The target is a bacterial ferrous iron transporter FeoA-like domain-containing protein.

Target sequence: MWPLAFCKPGEKVVVREVAGGMGIRRRLESMGLYPGEEVEVISAQGGPVILGVKGCRLGIGRGMAYKIMVSYNGMVKGR

Starting binder: SLDREIDRILRRAARRSPEARRAYRVNRRIVAAARRGRVAPVSDRELYAVASFLEAVVDRGALRDPRARDRLGFRAGPYEFYFDGFGQ

The predicted pose of the binder on its target:
Amino acid sequence: MWPLAFCKPGEKVVVREVAGGMGIRRRLESMGLYPGEEVEVISAQGGPVILGVKGCRLGIGRGMAYKIMVSYNGMVKGR
Amino acid sequence: SLDREIDRILRRAARRSPEARRAYRVNRRIVAAARRGRVAPVSDRELYAVASFLEAVVDRGALRDPRARDRLGFRAGPYEFYFDGFGQ
Repeated sequence: MWPLAFCKPGEKVVVREVAGGMGIRRRLESMGLYPGEEVEVISAQGGPVILGVKGCRLGIGRGMAYKIMVSYNGMVKGR
Repeated sequence: SLDREIDRILRRAARRSPEARRAYRVNRRIVAAARRGRVAPVSDRELYAVASFLEAVVDRGALRDPRARDRLGFRAGPYEFYFDGFGQ
């Protein structure tokens, strides 16, 4: 697992954990960011992260992007 | 009004660079379309630029009214932004 903030454009990752209070979690979940959701990283250049989620674009502030933990969908990258 | 105050703050921030000015104009286009129940066509590059611009304004604490959060998120259509740091 690693923070969403470290993803590169073009990656498809699965949301595993969303840190923060219950209000923040519920707000992000209402926008499609809940554990198990697959998202595409559209832009991630050291500032905010732009995600593709179910045909929508979602902009996540840099600070919050460190609090969203992701992983690959069950695959270990080979060499 | 809150919308006028937000726009005044964003206009001032836009003067910091040509890139900020461009992002401000894109934001204005998105907001205007949303008020008509429509979605402005924007590129992913433009969307990143707007997000970066708005994050910088929020991070500086220039928007102190917590209701401004919902006015920056573009809650109509397929564009939503979420920033922490609002009003600490």

All structures and binding changes here come from a prediction model's assessment of each variant, not from measurement.

## Candidate 1

With Glu55→Phe, Arg69→Asp and Tyr79→Glu in the binder, computed binding goes down from the starting design, which remains the incumbent. Glu55, in helix 3, lies against target Pro48 and Gly61 and hydrogen-bonds to the backbone of target Arg62, which a phenylalanine side chain cannot do. Tyr79, in strand 2, rests on target Arg57, while loop residue Arg69 has no stable partner. The model cannot place this candidate reliably, so its contacts are unknown.

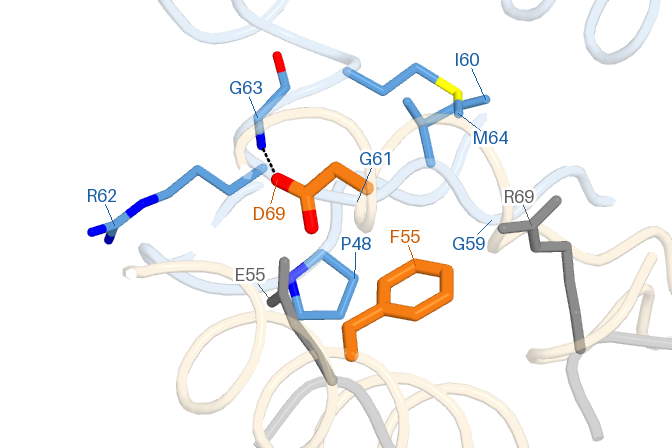
Binder Glu55→Phe and Arg69→Asp with target Pro48, Gly61 and Arg62, showing old side chains in gray, new ones in orange and target residues in blue. Dashes in these pictures mark polar contacts in a single prediction; only those that persist from model to model count as bonds in the text.

## Candidate 2

Glu55→Lys and Phe81→Tyr greatly reduce predicted binding. Lysine reverses the charge and cannot accept a hydrogen bond from the target backbone. Phe81, in strand 2, only grazes target Gly59, and tyrosine adds a polar hydroxyl to its ring. The binding mode is uncertain, and either substitution could be responsible.

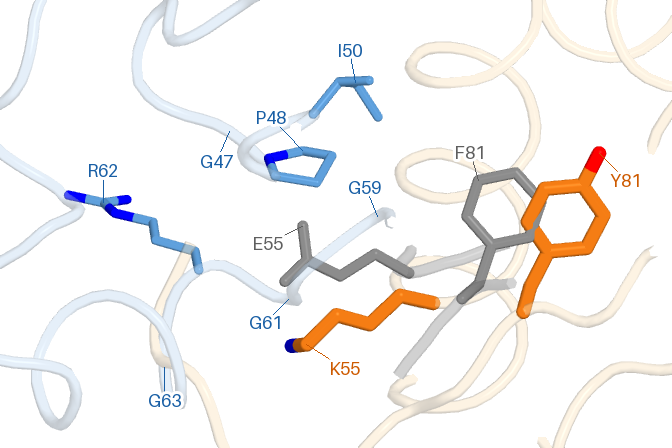
Glu55→Lys and Phe81→Tyr overlaid on the incumbent's pose, with target Pro48, Gly59 and Arg62.

## Candidate 3

The binder carrying Glu55→Tyr, Tyr79→Met and Asp84→Gly is less likely to bind, by the model. It gives up the carboxylate near target Arg62, the ring against target Arg57 and the strand 2 side chain that meets target Gly63. Glycine may also loosen the strand, though there is no dependable complex to inspect.

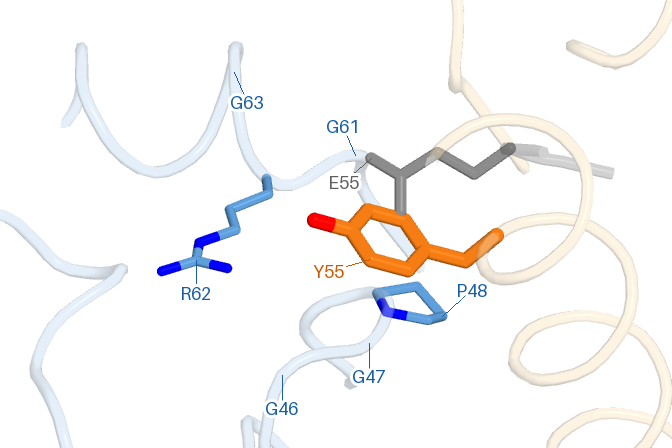
Glu55→Tyr beside target Pro48, Gly61 and Arg62.

## Candidate 4

Predicted binding is reduced by Tyr82→Ala and Phe83→Tyr. Tyr82, in strand 2, pairs its backbone with target Gly59 and Gly61, while its ring covers target Arg27, Leu28, Met31 and Met64. Binder Phe83 sits against target Gly61. Alanine would probably leave the largely hydrophobic patch uncovered, but the candidate's placement is unresolved.

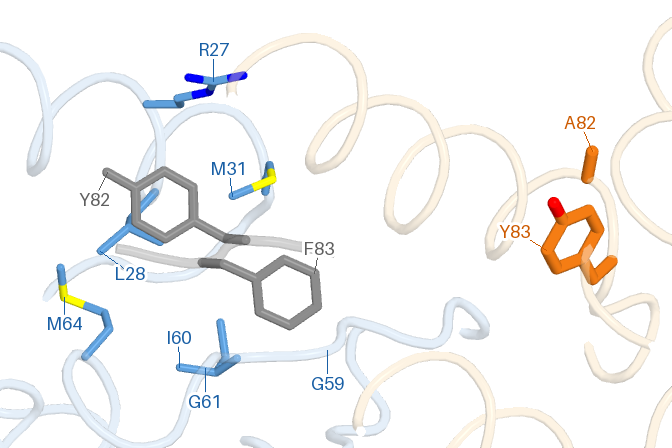
Tyr82→Ala and Phe83→Tyr superposed on the incumbent's pose, with target Leu28, Met31, Gly61 and Met64.

## Candidate 5

Ala51→Leu with Glu80→Gln lowers computed binding. Ala51, in helix 3, touches target Pro48, where leucine may be too bulky. Glu80, in strand 2, contacts target Met31 and makes backbone hydrogen bonds with target Arg57 and Gly59. Glutamine keeps its shape without the charge, but the model finds no convincing arrangement for this combination.

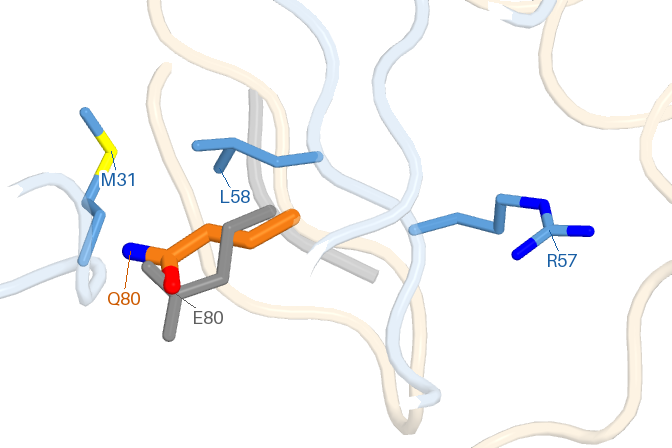
Glu80→Gln near target Met31, Arg57 and Leu58.

## Candidate 6

Computed binding falls steeply with Ala51→Leu, Ser52→Gly and Phe81→Gln. The binder's small Ala51 and Ser52 both fit against target Pro48. Leucine adds bulk there, glycine tends to destabilize helices, and glutamine removes a ring that may support the binder's fold. Without a trustworthy pose, these remain possible causes only.

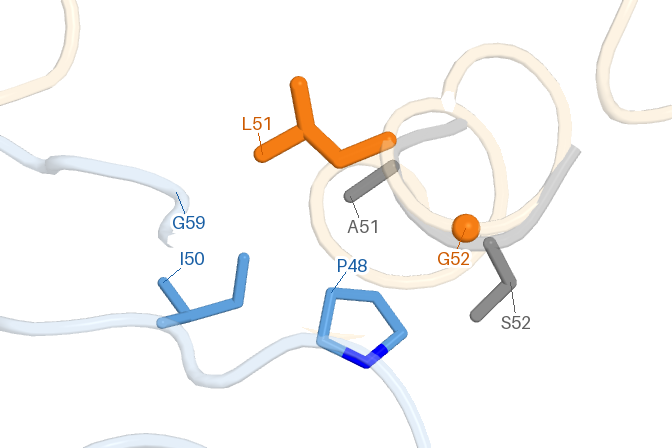
Ala51→Leu and Ser52→Gly laid over the incumbent's pose, with target Pro48 and Ile50.

## Candidate 7

Ser52→Ile, Glu55→Leu and Asp84→Ile make binding less likely, by the model. Polar side chains that met target Pro48, Gly61, Arg62 and Gly63 become hydrophobic, and the candidate has no well-defined position. Every replacement of binder Glu55 has accompanied a decline, suggesting that its hydrogen bond matters, although none was made alone.

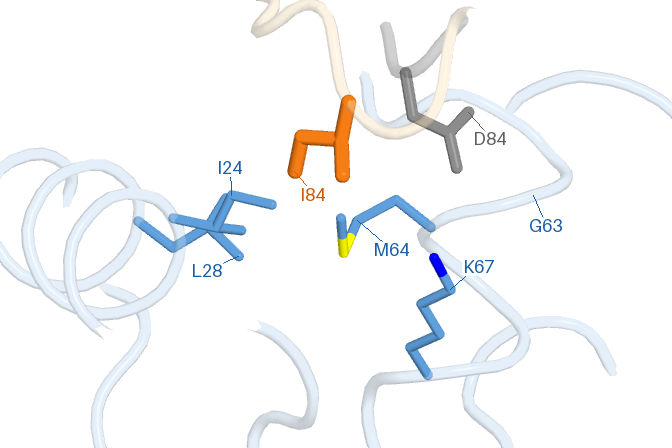
Asp84→Ile overlaid on the incumbent's pose, with target Gly63, Met64 and Lys67.

## Candidate 8

Asn27→Leu and Glu80→Arg greatly improve predicted binding, and both pass into the new incumbent. Arg80 keeps the backbone pairing with target Arg57 and Gly59 and the contact with target Met31. It also lies along target Cys56 and Leu58 and hydrogen-bonds to the Met31 backbone. Elsewhere, binder Leu47 gains contact with target Ile50, and binder Phe83 with target Ile60.

Arginine seems suited here because its long stem can cover nonpolar surface while its tip donates a hydrogen bond to a carbonyl. Binder position 27, in helix 2, has no steady target contact before or after, but leucine could contribute through the fold.

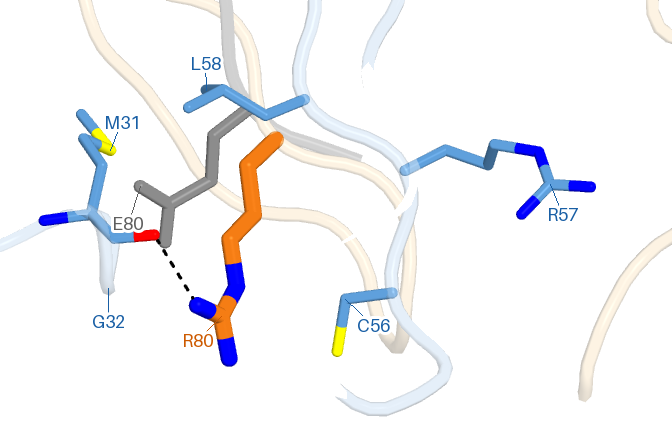
Glu80→Arg among target Met31, Cys56 and Leu58.

## Candidate 9

With Ala68→Ser, Gly73→Ala and Tyr82→Val, computed binding goes up, making this the incumbent. Val82 loses tyrosine's contact with target Arg27 but retains target Met31 and Met64 and the backbone pairing. Valine favors strands, so it may steady that pairing while still covering the methionines. Ala73, in strand 1, brushes target Arg27 and Met31, and loop position 68 stays out of the interface. The individual contributions are not separated.

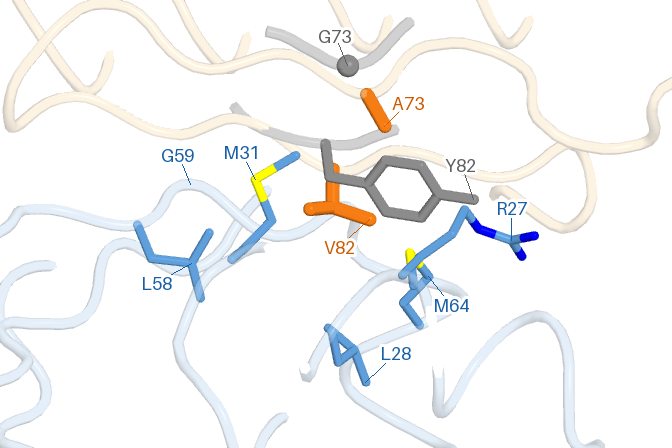
Tyr82→Val and Gly73→Ala with target Arg27, Met31 and Met64.

## Candidate 10

Ala73→Gly, Phe74→Arg and Arg80→His leave the binder far less likely to bind, by the model. His80 preserves the strand pairing but loses target Cys56 and the hydrogen bond to target Met31, plausibly because it is shorter. In strand 1, positions 73 and 74 lose their light touch on Met31, and Arg74 skims target Ser30. Added contacts elsewhere, including binder Val82 with target Leu28, do not compensate.

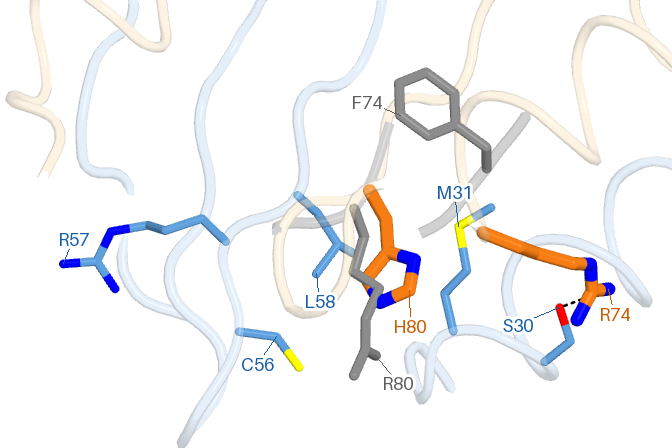
Arg80→His and Phe74→Arg with target Ser30, Met31 and Cys56.

## Candidate 11

Predicted binding drops sharply after Leu54→Phe, Asp70→Arg and Val82→Ala. Ala82 still pairs with target Gly59 and Gly61 but no longer reaches target Met31 or Met64. Binder positions 54 and 70 lack a stable target contact in both incumbent and candidate. Lost hydrophobic packing is therefore the simplest reading, though effects on the fold remain possible.

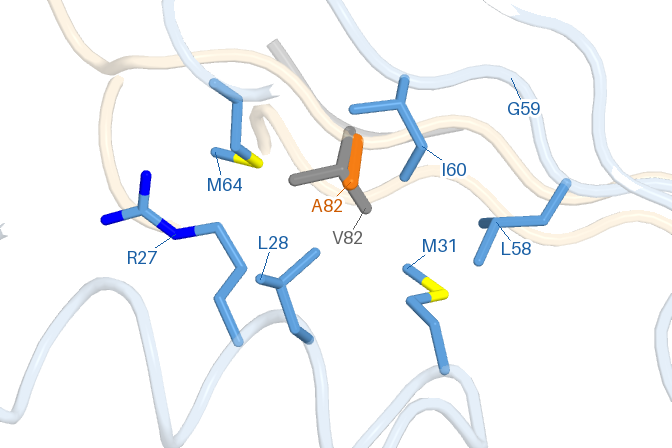
Val82→Ala facing target Met31, Gly59 and Met64.

## Candidate 12

Gly37→Arg and Tyr48→Arg bring a large fall in computed binding. Tyr48, in helix 3, spreads across target Ser43, Gln45, Pro48 and Ile50 and hydrogen-bonds to the backbone of target Gly47. A flexible, charged arginine is probably a poor substitute for that ring. Binder Gly37 is in a loop with no lasting target contact, and the new complex is too uncertain to interpret.

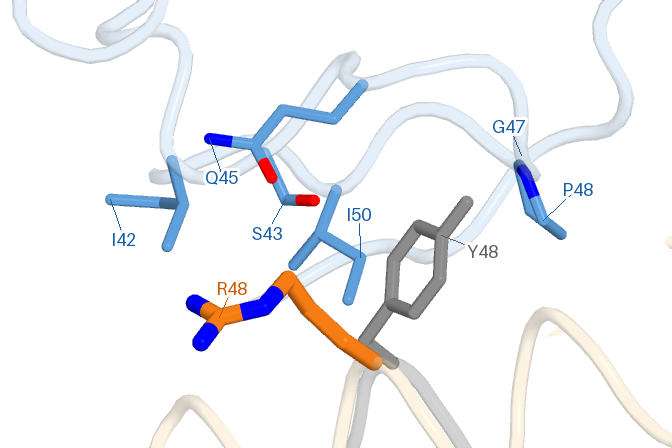
Tyr48→Arg with target Ser43, Gln45, Gly47 and Pro48.

## Candidate 13

By the model, binding is much less likely with Asp44→His, Phe81→Tyr and Asp84→Glu. Asp44, in helix 3, touches target Ile42 and forms a salt bridge with target Arg57 that histidine cannot reproduce. Binder Phe81 lightly meets target Met31, Leu58 and Gly59, and Asp84 rests on target Met64, so larger side chains could disturb either fit. No reliable pose distinguishes these explanations.

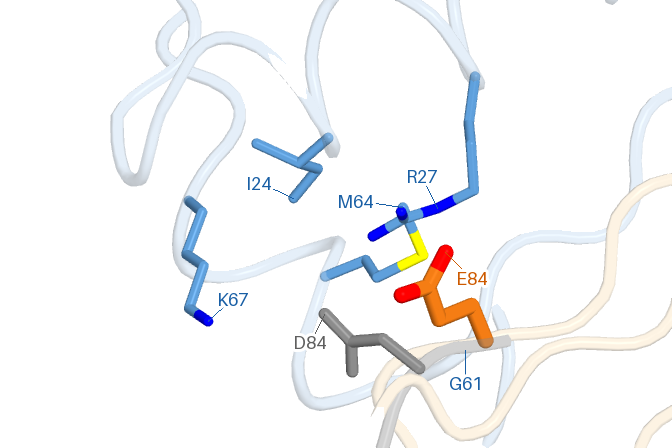
Asp84→Glu superposed on the incumbent's pose, with target Arg27, Met64 and Lys67.

## Candidate 14

Ala51→Leu, Arg75→Gln and Phe86→His strongly reduce predicted binding. Leu51 extends its contacts from target Pro48 to Ile50 and Gly59, while binder Tyr48 loses target Ser43. Gln75, in strand 1, lacks arginine's hydrogen bond to the target Ser30 backbone, and loop position 86 loses a faint contact with target Gly63. Every candidate with Leu51 has fared worse, so its bulk may shift helix 3 unfavorably despite the extra contacts.

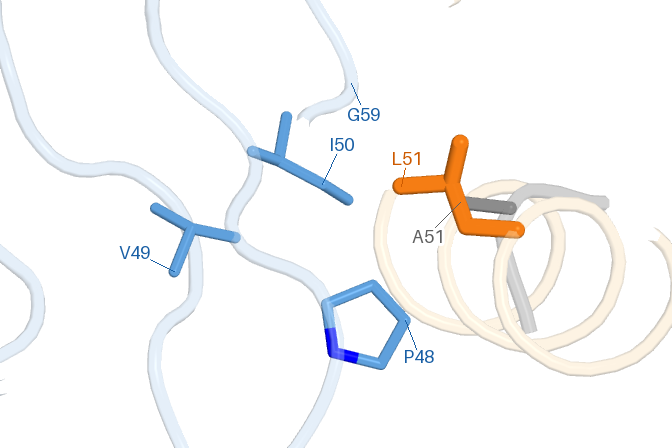
Ala51→Leu against target Pro48, Ile50 and Gly59.

## Candidate 15

Computed binding goes far down with Phe74→Arg, Arg80→His and Gly87→Pro. His80 again loses target Cys56 and the hydrogen bond to target Met31. This time both His80 and binder Pro78 also lose backbone bonds to target Arg57, and Pro78 leaves Cys56, suggesting that this end of the strand pairing peels away. Binder positions 74 and 87 give up only marginal contacts.

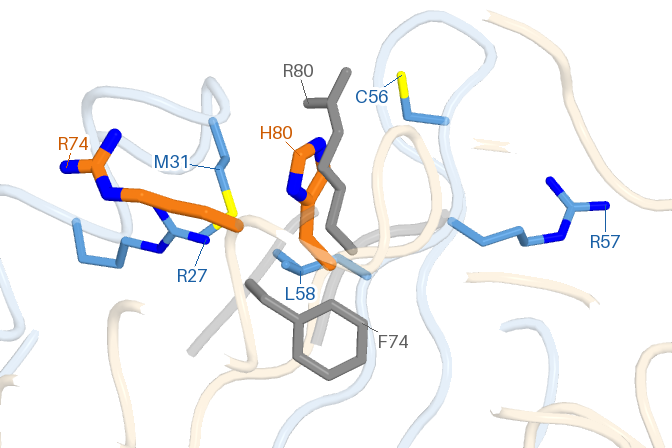
Arg80→His and Phe74→Arg with target Met31, Cys56 and Arg57.

## Candidate 16

For Asp70→Gln, Phe74→Tyr and Pro78→Lys, predicted binding is much reduced. Lys78 keeps proline's contacts with target Cys56 and Arg57, and Gln70 gains target Arg27. However, Tyr74 no longer brushes target Met31, binder Arg80 loses target Leu58, and binder Val82 trades target Met64 for Leu28. Removing the loop's rigid proline or altering Phe74 may unsettle strand 2, but the contacts do not clearly explain so large a drop.

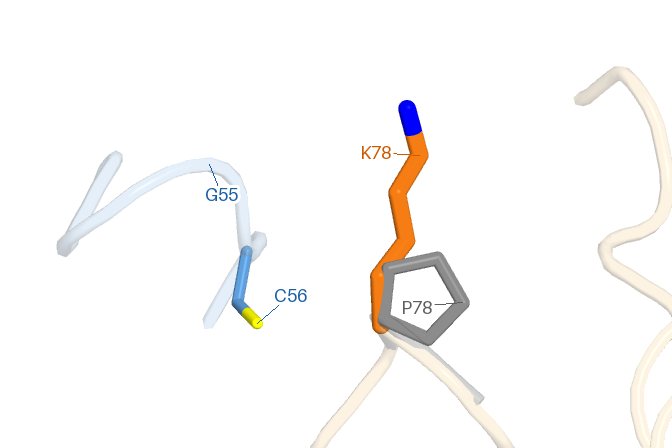
Pro78→Lys beside target Gly55 and Cys56.

## Candidate 17

A binder with Leu47→Tyr, Gly87→Leu and Gln88→Met is far less likely to bind, by the model. Leu47, in helix 3, nestles against target Ile50 and Arg57, where tyrosine may not fit. In the binder's tail, Gly87 just reaches target Gly63 and Gln88 has no regular partner. Where the replacements sit is not predicted with confidence.

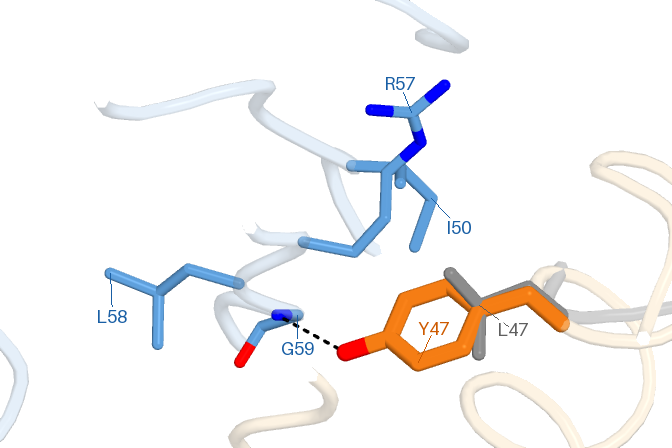
Leu47→Tyr near target Ile50 and Arg57.

## Candidate 18

Predicted binding is improved by Ala20→Arg, Ala62→Glu and Gly87→Asn, and this candidate becomes the incumbent. None of the new residues, in helix 2, a loop and the tail respectively, contacts the target consistently. Position 87 loses its slight touch on target Gly63, and binder Tyr48 loses target Ile50. The contacts do not explain the gain.

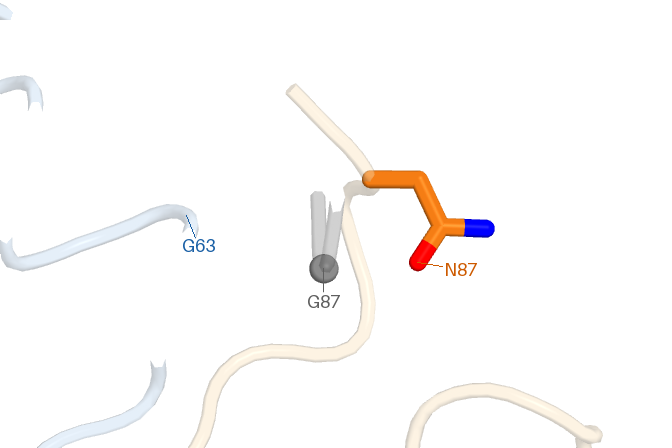
Gly87→Asn with target Gly63.

## Candidate 19

Phe81→Gln, Val82→Glu and Gln88→Leu send computed binding sharply down. The incumbent's Val82 sits on target Leu28, Met31 and Met64, where burying a carboxylate would probably be costly. Binder Gln88 only skims target Lys67. Phe81 also has little target contact, yet all its replacements accompany large losses, hinting at a structural role. The model settles on no clear placement.

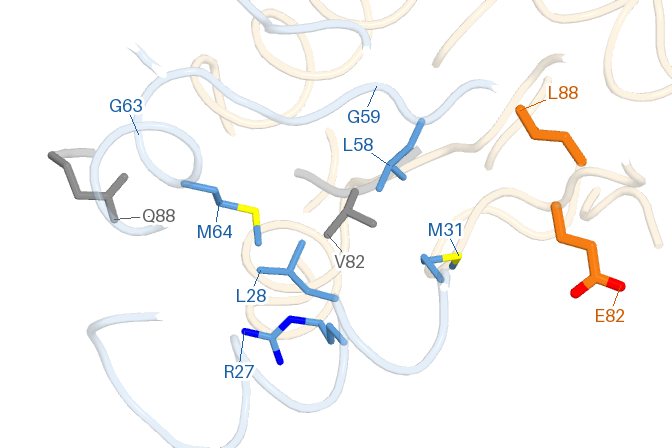
Val82→Glu and Gln88→Leu laid over the incumbent's pose, with target Leu28, Met31 and Met64.

## Final design

Candidate 18 is the best overall and is much more likely to bind than the start, by the model. It carries Ala20→Arg, Asn27→Leu, Ala62→Glu, Ala68→Ser, Gly73→Ala, Glu80→Arg, Tyr82→Val and Gly87→Asn, and its interface is confidently predicted.

Final binder: SLDREIDRILRRAARRSPERRRAYRVLRRIVAAARRGRVAPVSDRELYAVASFLEAVVDRGELRDPRSRDRLAFRAGPYRFVFDGFNQ

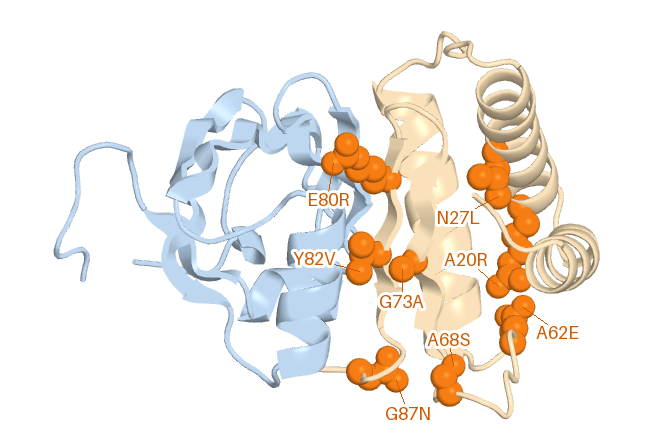
The final complex, with the target pale blue, the binder pale orange and side chains that differ from the start as orange spheres.

## What the predictions favor

The predictions favor a binder strand that pairs with the backbone of target Arg57, Gly59 and Gly61, through binder positions 78, 80 and 82. Position 80 does best with arginine, which reaches the target Met31 backbone while covering Cys56 and Leu58. Position 82 does best with valine, a compact hydrophobic side chain for target Leu28, Met31 and Met64. Alongside them, binder Tyr79 rests on target Arg57, Phe83 on target Ile60 and Gly61, Arg75 hydrogen-bonds to target Ser30, and Asp84 forms a salt bridge with target Arg27.

Binder helix 3 covers the surface around target Pro48 and Ile50. The favored set there is aspartate at 44, leucine at 47, tyrosine's ring at 48, a small alanine at 51 and a hydrogen-bonding glutamate at 55.

Since substitutions always came in groups, each preference is an inference. On the binder, the predictions argue against alanine or a negative charge at 82, histidine at 80, added bulk at 47 or 51, and replacing Tyr48, Glu55, Phe74 or Phe81.